Biochemist: The target is a DUF4351 domain-containing protein from Candidatus Chloroploca mongolica.

Target sequence: TRRFEAEVATWQTPIQEAVVELITEWELKGREEGREEGREEGRQEERQALILRLLERKVGRLSEVTRREVLALTPAQLLTLSEALLEFDTLSDLTDWLVQQKAGA

Starting minibinder: SIAEVLQAIIEAKTRRLRRMIYSHLTGEADGRPLSDAEKAKLFDDILALNDEIQALKREKAAQ

Structure prediction before any mutation:
């Protein structure tokens, strides 16, 4: 804020430089953490896209509710679903499976 | 019989499909990370193999 900036301006130059260097390091660290979070979100979206495409080819068009439930699955749950979907024939196979995931872990 | 041969082929291709899906979901094959280009190709290959298996199942049912 303006009061903080005004107080820093009264400090001796070596202290000002140390404060600027620390703030810069925090900004760089925050940017790196944001980039990794974005990469993981992209990977999850790729997993979701594949699974949704396979499901629709096996059991037909999914309702918005069912699609949202699949998108809410964790990476581990998506992997388990990828095994189960090999045997799916009907939409009921998918919705029954989703119910089982909610009831148990 | 022809149906038995088709079933054996379906089973082999299904095992391959399972491995391909696993590789895509983990982003790795044979302990090596897949590039973005390799994952995109794998995505398409998975869908194509799934379609191929479905066609084989229709052929078997016609026997």
């Amino acid at each position: 804020t303006r009061r903080f900036e005004a107080e820093v301006a009264t400090w001796q130059t070596p202290i000002q430089e140390a404060v600027v260097e620390l703030i810069t390091e925090w900004e760089l660290k925050g940017r790196e953490e944001g980039r990794e979070e974005g990469r993981e979100e992209g990977r999850q979206e790729e997993r979701q896209a594949l699974i949704l495409r396979l499901l629709e080819r096996k059991v037909g068009r999914l309702s918005e509710v069912t699609r949202r439930e699949v998108l809410a699955l964790t990476p581990a749950q998506l992997l388990t679903l990828s095994e189960a979907l090999l045997e799916f024939d009907t939409l009921s196979d998918l919705t029954d499976w989703l119910v089982q995931q909610k009831a148990g872990a | 019989s022809i149906a038995e041969v088709l079933q054996a082929i379906i089973e082999a291709k299904t095992r391959r499909l399972r491995r391909m899906i696993y590789s895509h979901l983990t982003g790795e094959a044979d302990g090596r990370p897949l590039s973005d280009a390799e994952k995109a190709k794998l995505f398409d290959d998975i869908l194509a193999l799934n379609d191929e298996i479905q066609a084989l199942k229709r052929e078997k049912a016609a026997q």

Structural biologist: Every structure and outcome here is a computed prediction, plausible but never checked by measurement.

Biochemist: The first variant swaps Ile46Leu in the binder's second helix. What happens?

Structural biologist: By the model, it is far less likely to bind. Ile46 packs against the target's Leu50 and Leu54, and with leucine there is no reliable placement of the binder. Both side chains are hydrophobic and equal in size, but they branch at different carbons, so shape probably matters here.

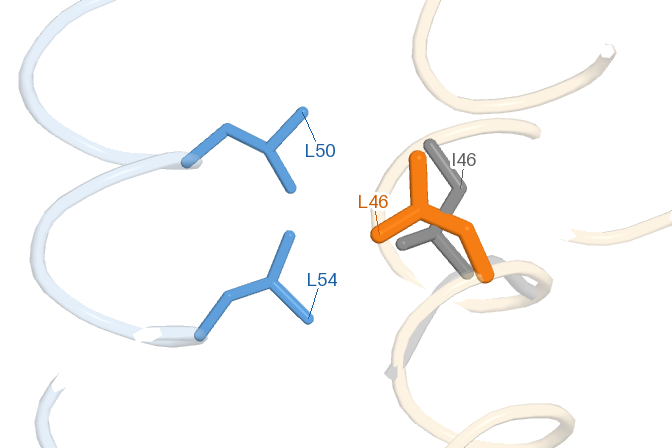
Ile46Leu on the earlier pose, with the old side chain gray, the new one orange and the target's Leu50 and Leu54 blue. Here and below, any dashes link polar atoms that lie close in one sampled model; only those that persist from model to model count as bonds in the text.

Biochemist: What about Asp51Asn, on the same helix?

Structural biologist: The predicted chance of binding drops sharply. Asp51 lies against the target's Arg57 and forms a salt bridge with it, while the variant has no dependable pose. Asparagine is nearly the same shape but neutral, which suggests that the negative charge is what counts.

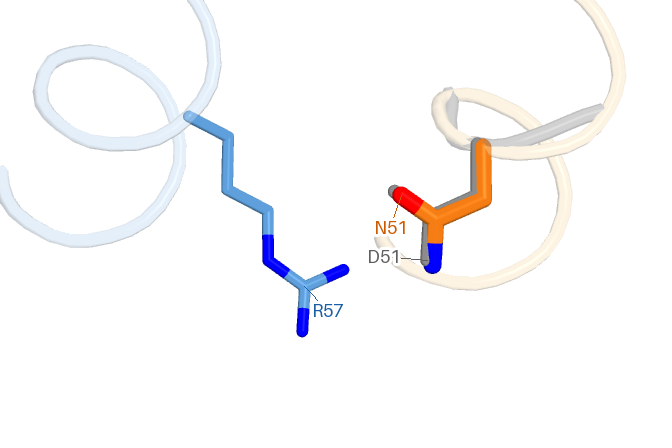
Asp51Asn on the earlier pose, beside the target's Arg57.

Biochemist: Suppose Arg18Gly and Ile21Asn in the first helix come with Phe43Met in the second.

Structural biologist: That variant is much less likely to bind, by the model. Glycine gives up Arg18's salt bridge to the target's Glu83 and only grazes its Leu86. Ile21 packs on the target's Leu54, which the polar asparagine merely brushes. Methionine keeps Phe43's contact with target Leu50 but loses Ala49. The binder's Thr14 gains packing on Leu86, and its Lys57 a salt bridge to target Asp89, apparently too little to compensate. No one swap can be singled out.

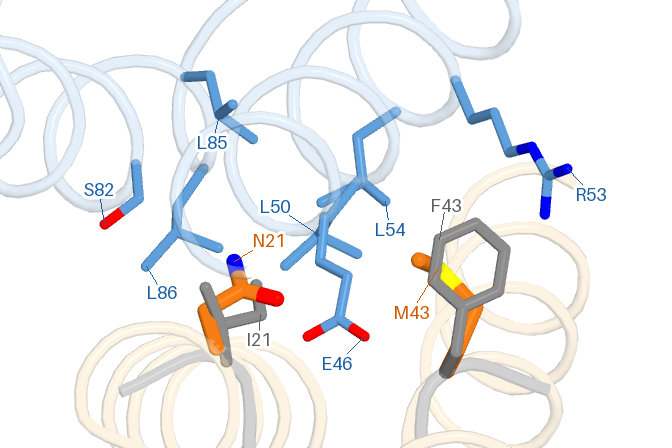
Phe43Met and Ile21Asn, with target residues including Leu50, Leu54, Ser82 and Leu86.

Biochemist: How do Tyr22Phe, Gln54Asn and Ala55Glu fare together?

Structural biologist: The model rates binding as less likely. Phenylalanine in the first helix packs on the target's Leu79, as tyrosine does. In the second helix, position 54 stays at the fringe, near the target's Lys58 and now Arg57, and position 55 has no lasting contact either way. The contacts don't explain the decline.

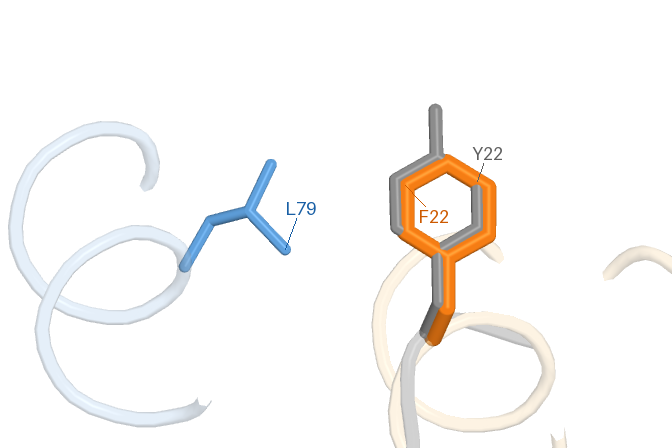
Tyr22Phe beside the target's Leu79.

Biochemist: And Leu17Tyr with Tyr22Arg and Phe43Met?

Structural biologist: Binding becomes far less likely in the prediction. The original residues pack on the target's Leu86, on Leu79, and on Ala49 and Leu50, respectively, and the variant finds no convincing pose. Three hydrophobic contacts change in size or polarity at once, so their shares of the loss are unknown.

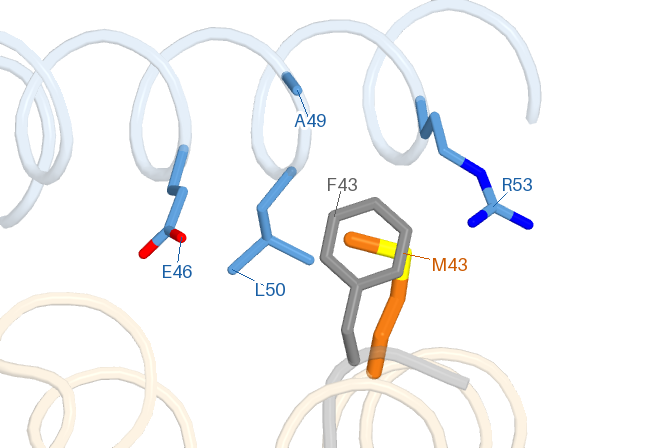
Phe43Met with the target's Glu46, Ala49, Leu50 and Arg53.

Biochemist: What does pairing Lys39Gln with Ile46Leu do in the second helix?

Structural biologist: It leaves the design much less likely to bind, by the model, with no trustworthy pose. Neutral glutamine cannot reproduce Lys39's salt bridge to the target's Glu46. But Ile46Leu alone already causes a large drop, so we learn little about position 39.

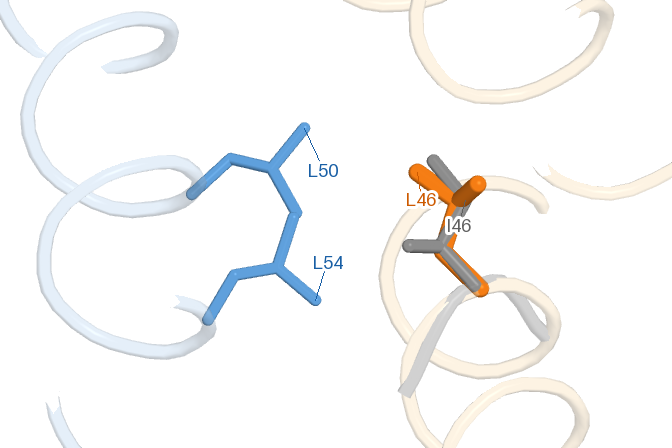
Ile46Leu on the earlier pose, against the target's Leu50 and Leu54.

Biochemist: Take Arg18Phe, Lys39Asp and Asp51Glu.

Structural biologist: Predicted binding is far less likely, and the binder's placement is uncertain. All three original residues form salt bridges. Phenylalanine has no charge to offer the target's Glu83, aspartate would repel its Glu46, and glutamate keeps the charge suited to its Arg57 but is a carbon longer. Any of these could contribute.

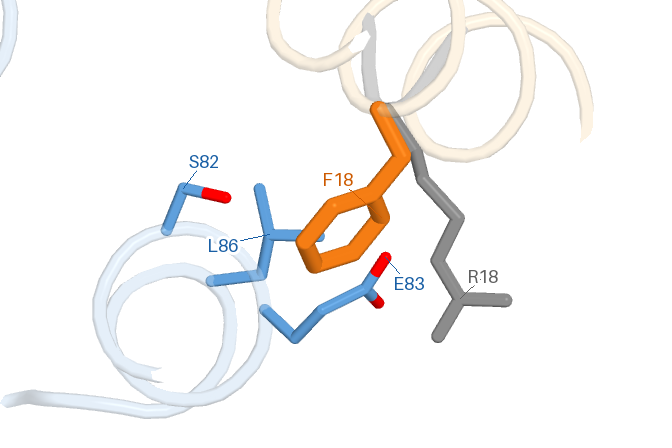
Arg18Phe on the earlier pose, near the target's Ser82, Glu83 and Leu86.

Biochemist: What comes of Leu25Pro with Gln54Ser?

Structural biologist: The model finds this much less likely to bind. Leu25, in the first helix, packs on the target's Arg47 and Leu79, and has a backbone hydrogen bond with that arginine. The variant sits in a different pose, where neither new residue keeps a regular contact. Proline tends to disrupt helices and Gln54 is only peripheral, so proline is the likelier cause, though it isn't tested alone.

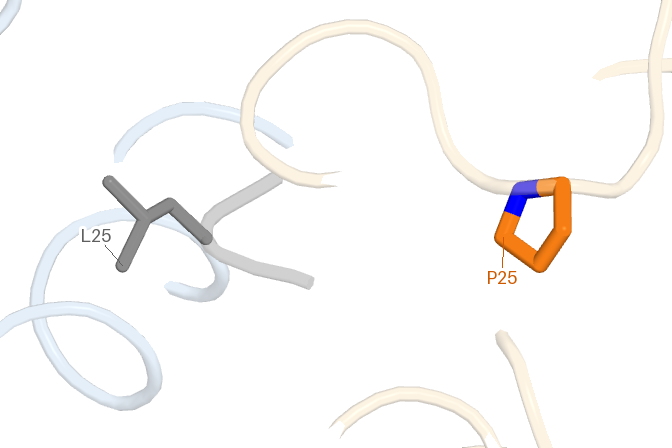
Leu25Pro with the old binder laid onto the new pose, and no target residue close enough to draw.

Biochemist: How about Arg18His, His24Arg and Leu25Trp, all in the first helix?

Structural biologist: Again the modelled likelihood of binding falls steeply, and no clear pose emerges. Histidine is short and mostly neutral, a poor substitute for Arg18 opposite the target's Glu83. His24 packs on the target's Glu46 and Leu50, where arginine brings a long, charged chain. Tryptophan may crowd Leu25's space. These possibilities can't be separated.

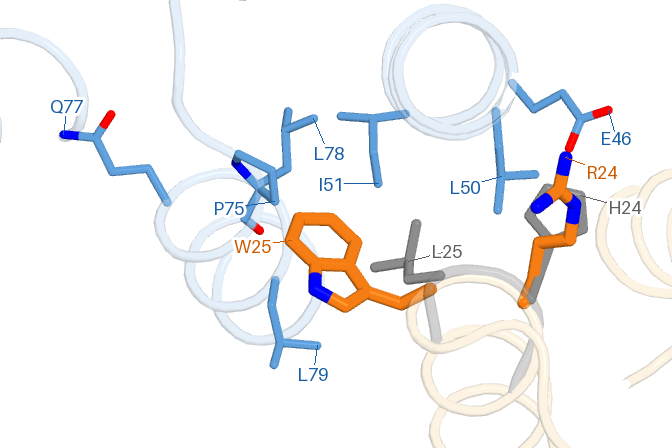
Leu25Trp and His24Arg on the earlier pose, with target residues including Glu46, Leu50, Ile51 and Leu79.

Biochemist: And Leu47Phe by itself, in the second helix?

Structural biologist: By the model, that is far less likely to bind. Leu47 nestles among the target's Arg53, Leu54 and Arg57, with a backbone hydrogen bond involving Arg57. With phenylalanine the model cannot place the binder reliably. The side chain stays hydrophobic, so the larger, rigid ring probably fits badly.

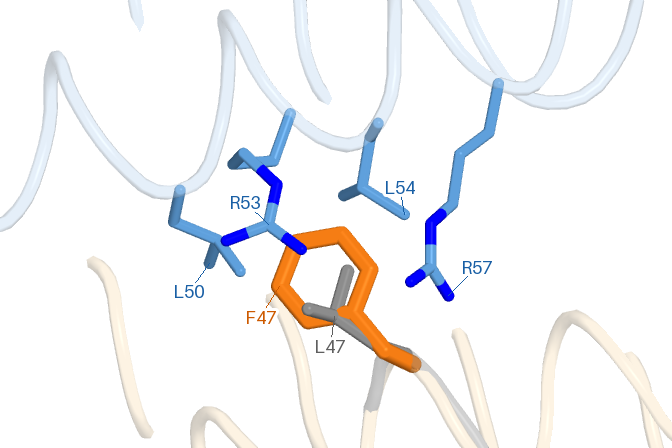
Leu47Phe on the earlier pose, among the target's Leu50, Arg53, Leu54 and Arg57.

Biochemist: What does Lys39Arg do?

Structural biologist: It makes the design more likely to bind, by the model, and takes over from the starting sequence as the running best. Both residues form a salt bridge with the target's Glu46. Arginine reaches farther and can offer a carboxylate two hydrogen bonds, which may make the same pairing steadier.

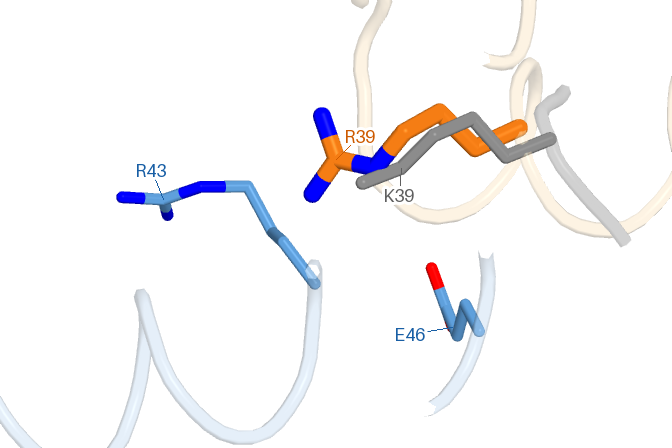
Lys39Arg with the target's Arg43 and Glu46.

Biochemist: On that background, what about Glu4Ala, early in the first helix?

Structural biologist: The predicted chance of binding is essentially unchanged. Neither side chain has a sustained contact with the target, so this charge seems dispensable. The running best keeps Glu4.

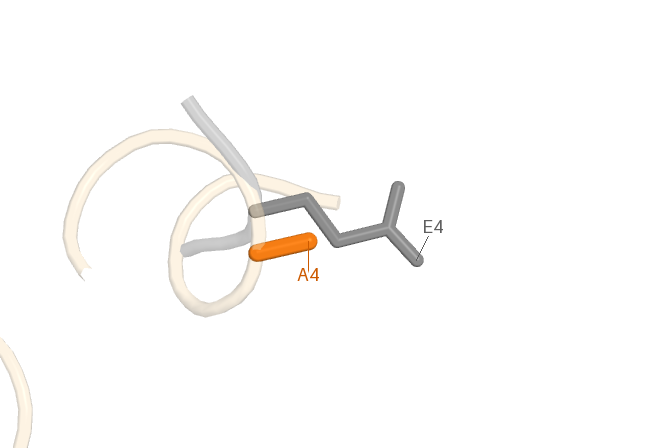
Glu4Ala, with no target residue close enough to draw.

Biochemist: What happens with Arg18Tyr and Asp51Trp?

Structural biologist: Binding is much less likely in the model, which settles on no credible pose. Uncharged aromatics replace the partners of the target's Glu83 and Arg57, so neither salt bridge can form. That fits the result for Asp51Asn, although Arg18's own contribution remains unresolved.

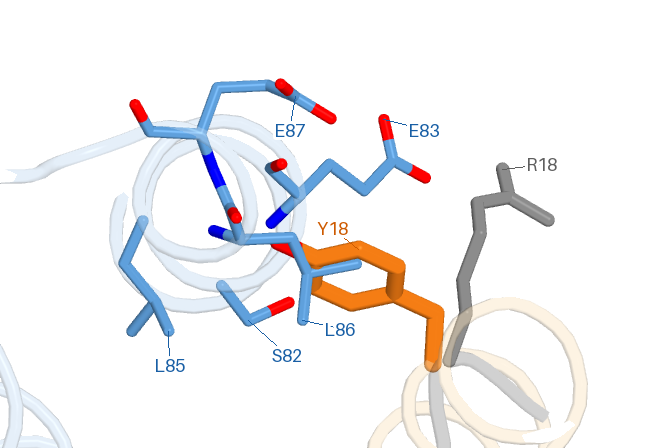
Arg18Tyr on the earlier pose, with target residues including Glu83, Leu86 and Glu87.

Biochemist: Next is His24Phe in the first helix, with Asn50Ala in the second.

Structural biologist: This pair is more likely to bind, by the model, and both swaps join Arg39 in the running best. Phenylalanine packs on the target's Glu46 and Leu50 like histidine, but is more hydrophobic. Alanine only skims the target's Leu54, against which Asn50 packs. The binder's Leu47 gains packing on target Leu50, and its Asp51 on target Arg57, while its Leu47 and Gln54 lose hydrogen bonds with that arginine. Removing polar groups beside the target's leucines may be the benefit, but neither swap can be credited alone.

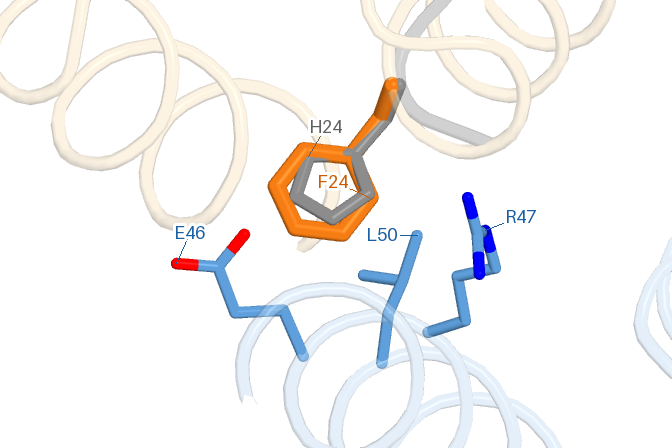
His24Phe with the target's Glu46, Arg47 and Leu50.

Biochemist: And Arg16Gln with Tyr22Leu, both in the first helix?

Structural biologist: The model sees binding as about equally likely, so the running best stands. Position 16 makes no consistent contact before or after. Leucine packs on the target's Leu79 as tyrosine does, suggesting that this contact needs no aromatic ring.

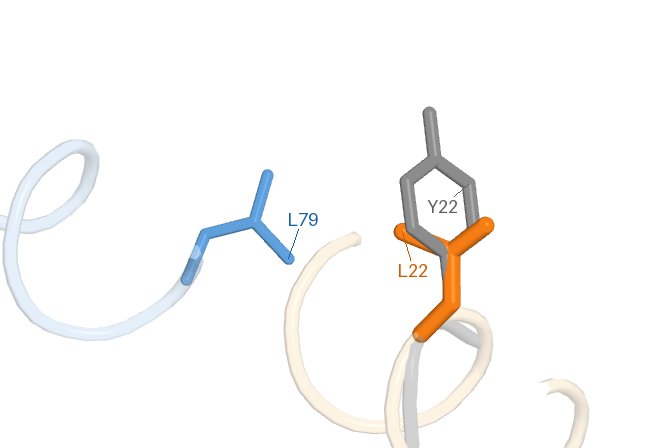
Tyr22Leu beside the target's Leu79.

Biochemist: What about Val5Glu, early in the first helix, with Gln54Asn and Ala55Glu?

Structural biologist: The predicted likelihood of binding rises, and all three enter the running best. The contacts don't show why: positions 5 and 55 have no persistent target partner, and position 54 only brushes the target's Arg57 either way. Gln54Asn and Ala55Glu also appear in the earlier, less favorable variant with Tyr22Phe, but both the accompanying swap and the background differ, so the gain can't be assigned.

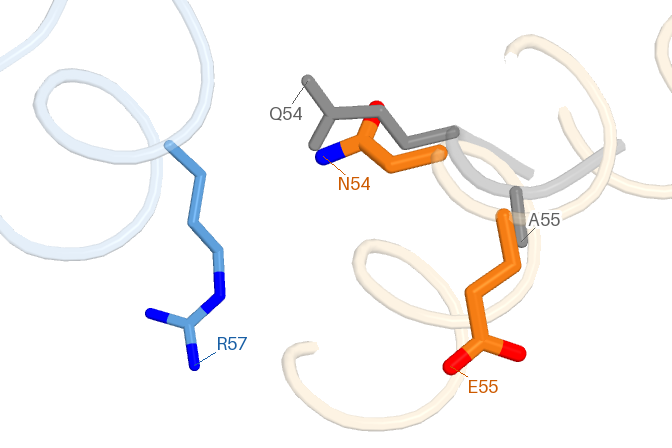
Gln54Asn and Ala55Glu near the target's Arg57.

Biochemist: What does Tyr22Arg do on its own?

Structural biologist: It is about as likely to bind as the running best, by the model, and isn't kept. Arginine still packs on the target's Leu79, presumably through its carbon chain, and adds a salt bridge to its Glu83. An extra charge pair need not help, perhaps because water competes for both partners.

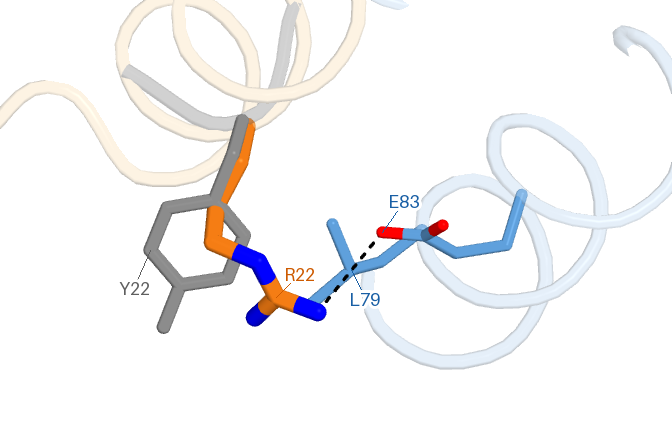
Tyr22Arg with the target's Leu79 and Glu83.

Biochemist: And Arg16Glu together with Tyr22Arg?

Structural biologist: There is no real change in the predicted chance of binding, and neither swap is kept. Position 16 has no regular target contact with either charge. Arg22 packs on the target's Leu79, this time without the salt bridge, so that pairing looks incidental.

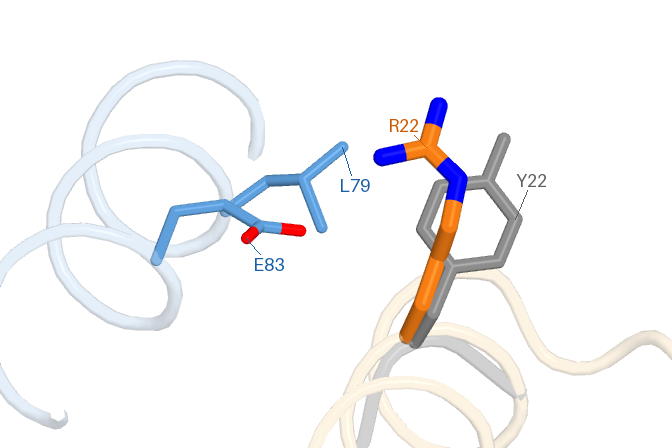
Tyr22Arg in this variant, beside the target's Leu79 and Glu83.

Biochemist: Which design is best overall?

Structural biologist: The one carrying Val5Glu, His24Phe, Lys39Arg, Asn50Ala, Gln54Asn and Ala55Glu. By the model, it is far more likely to bind than the starting design, and its interface is predicted with confidence.

Final sequence: SIAEELQAIIEAKTRRLRRMIYSFLTGEADGRPLSDAERAKLFDDILALADEINELKREKAAQ

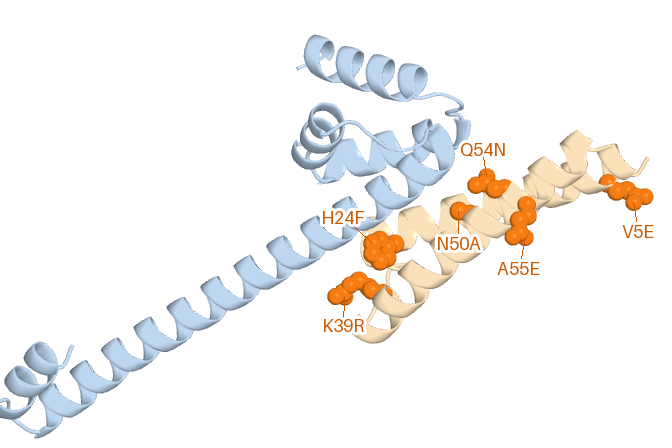
The final complex, with the target pale blue, the binder pale orange and the side chains that differ from the start as orange spheres.

Biochemist: So what does this target want from a binder?

Structural biologist: The predictions favor closely fitted hydrophobic side chains over the target's Leu50 and Leu54, supplied by the binder's Ile21, Phe24, Phe43, Ile46 and Leu47. The evidence is clearest for isoleucine at 46 and leucine at 47. Phenylalanine at 24 and a small alanine at 50 are favored as a pair. The binder's Leu25 extends the packing to the target's Arg47, Ile51 and Leu79, while binder position 22 covers Leu79 about equally well with tyrosine, leucine or arginine.

Around that patch, they favor complementary charges: the binder's Asp51 facing the target's Arg57, and arginine rather than lysine at 39 facing its Glu46. The binder's Arg18 pairs with target Glu83 and packs on Leu86; every variant replacing it fares much worse, though always with other swaps. Binder positions 4 and 16 appear tolerant.

The predictions argue against neutralizing Asp51, changing the branching at 46, putting a bulky ring at 47 and, less certainly, placing proline at 25. Against this target, even a conservative swap can cost the predicted fit.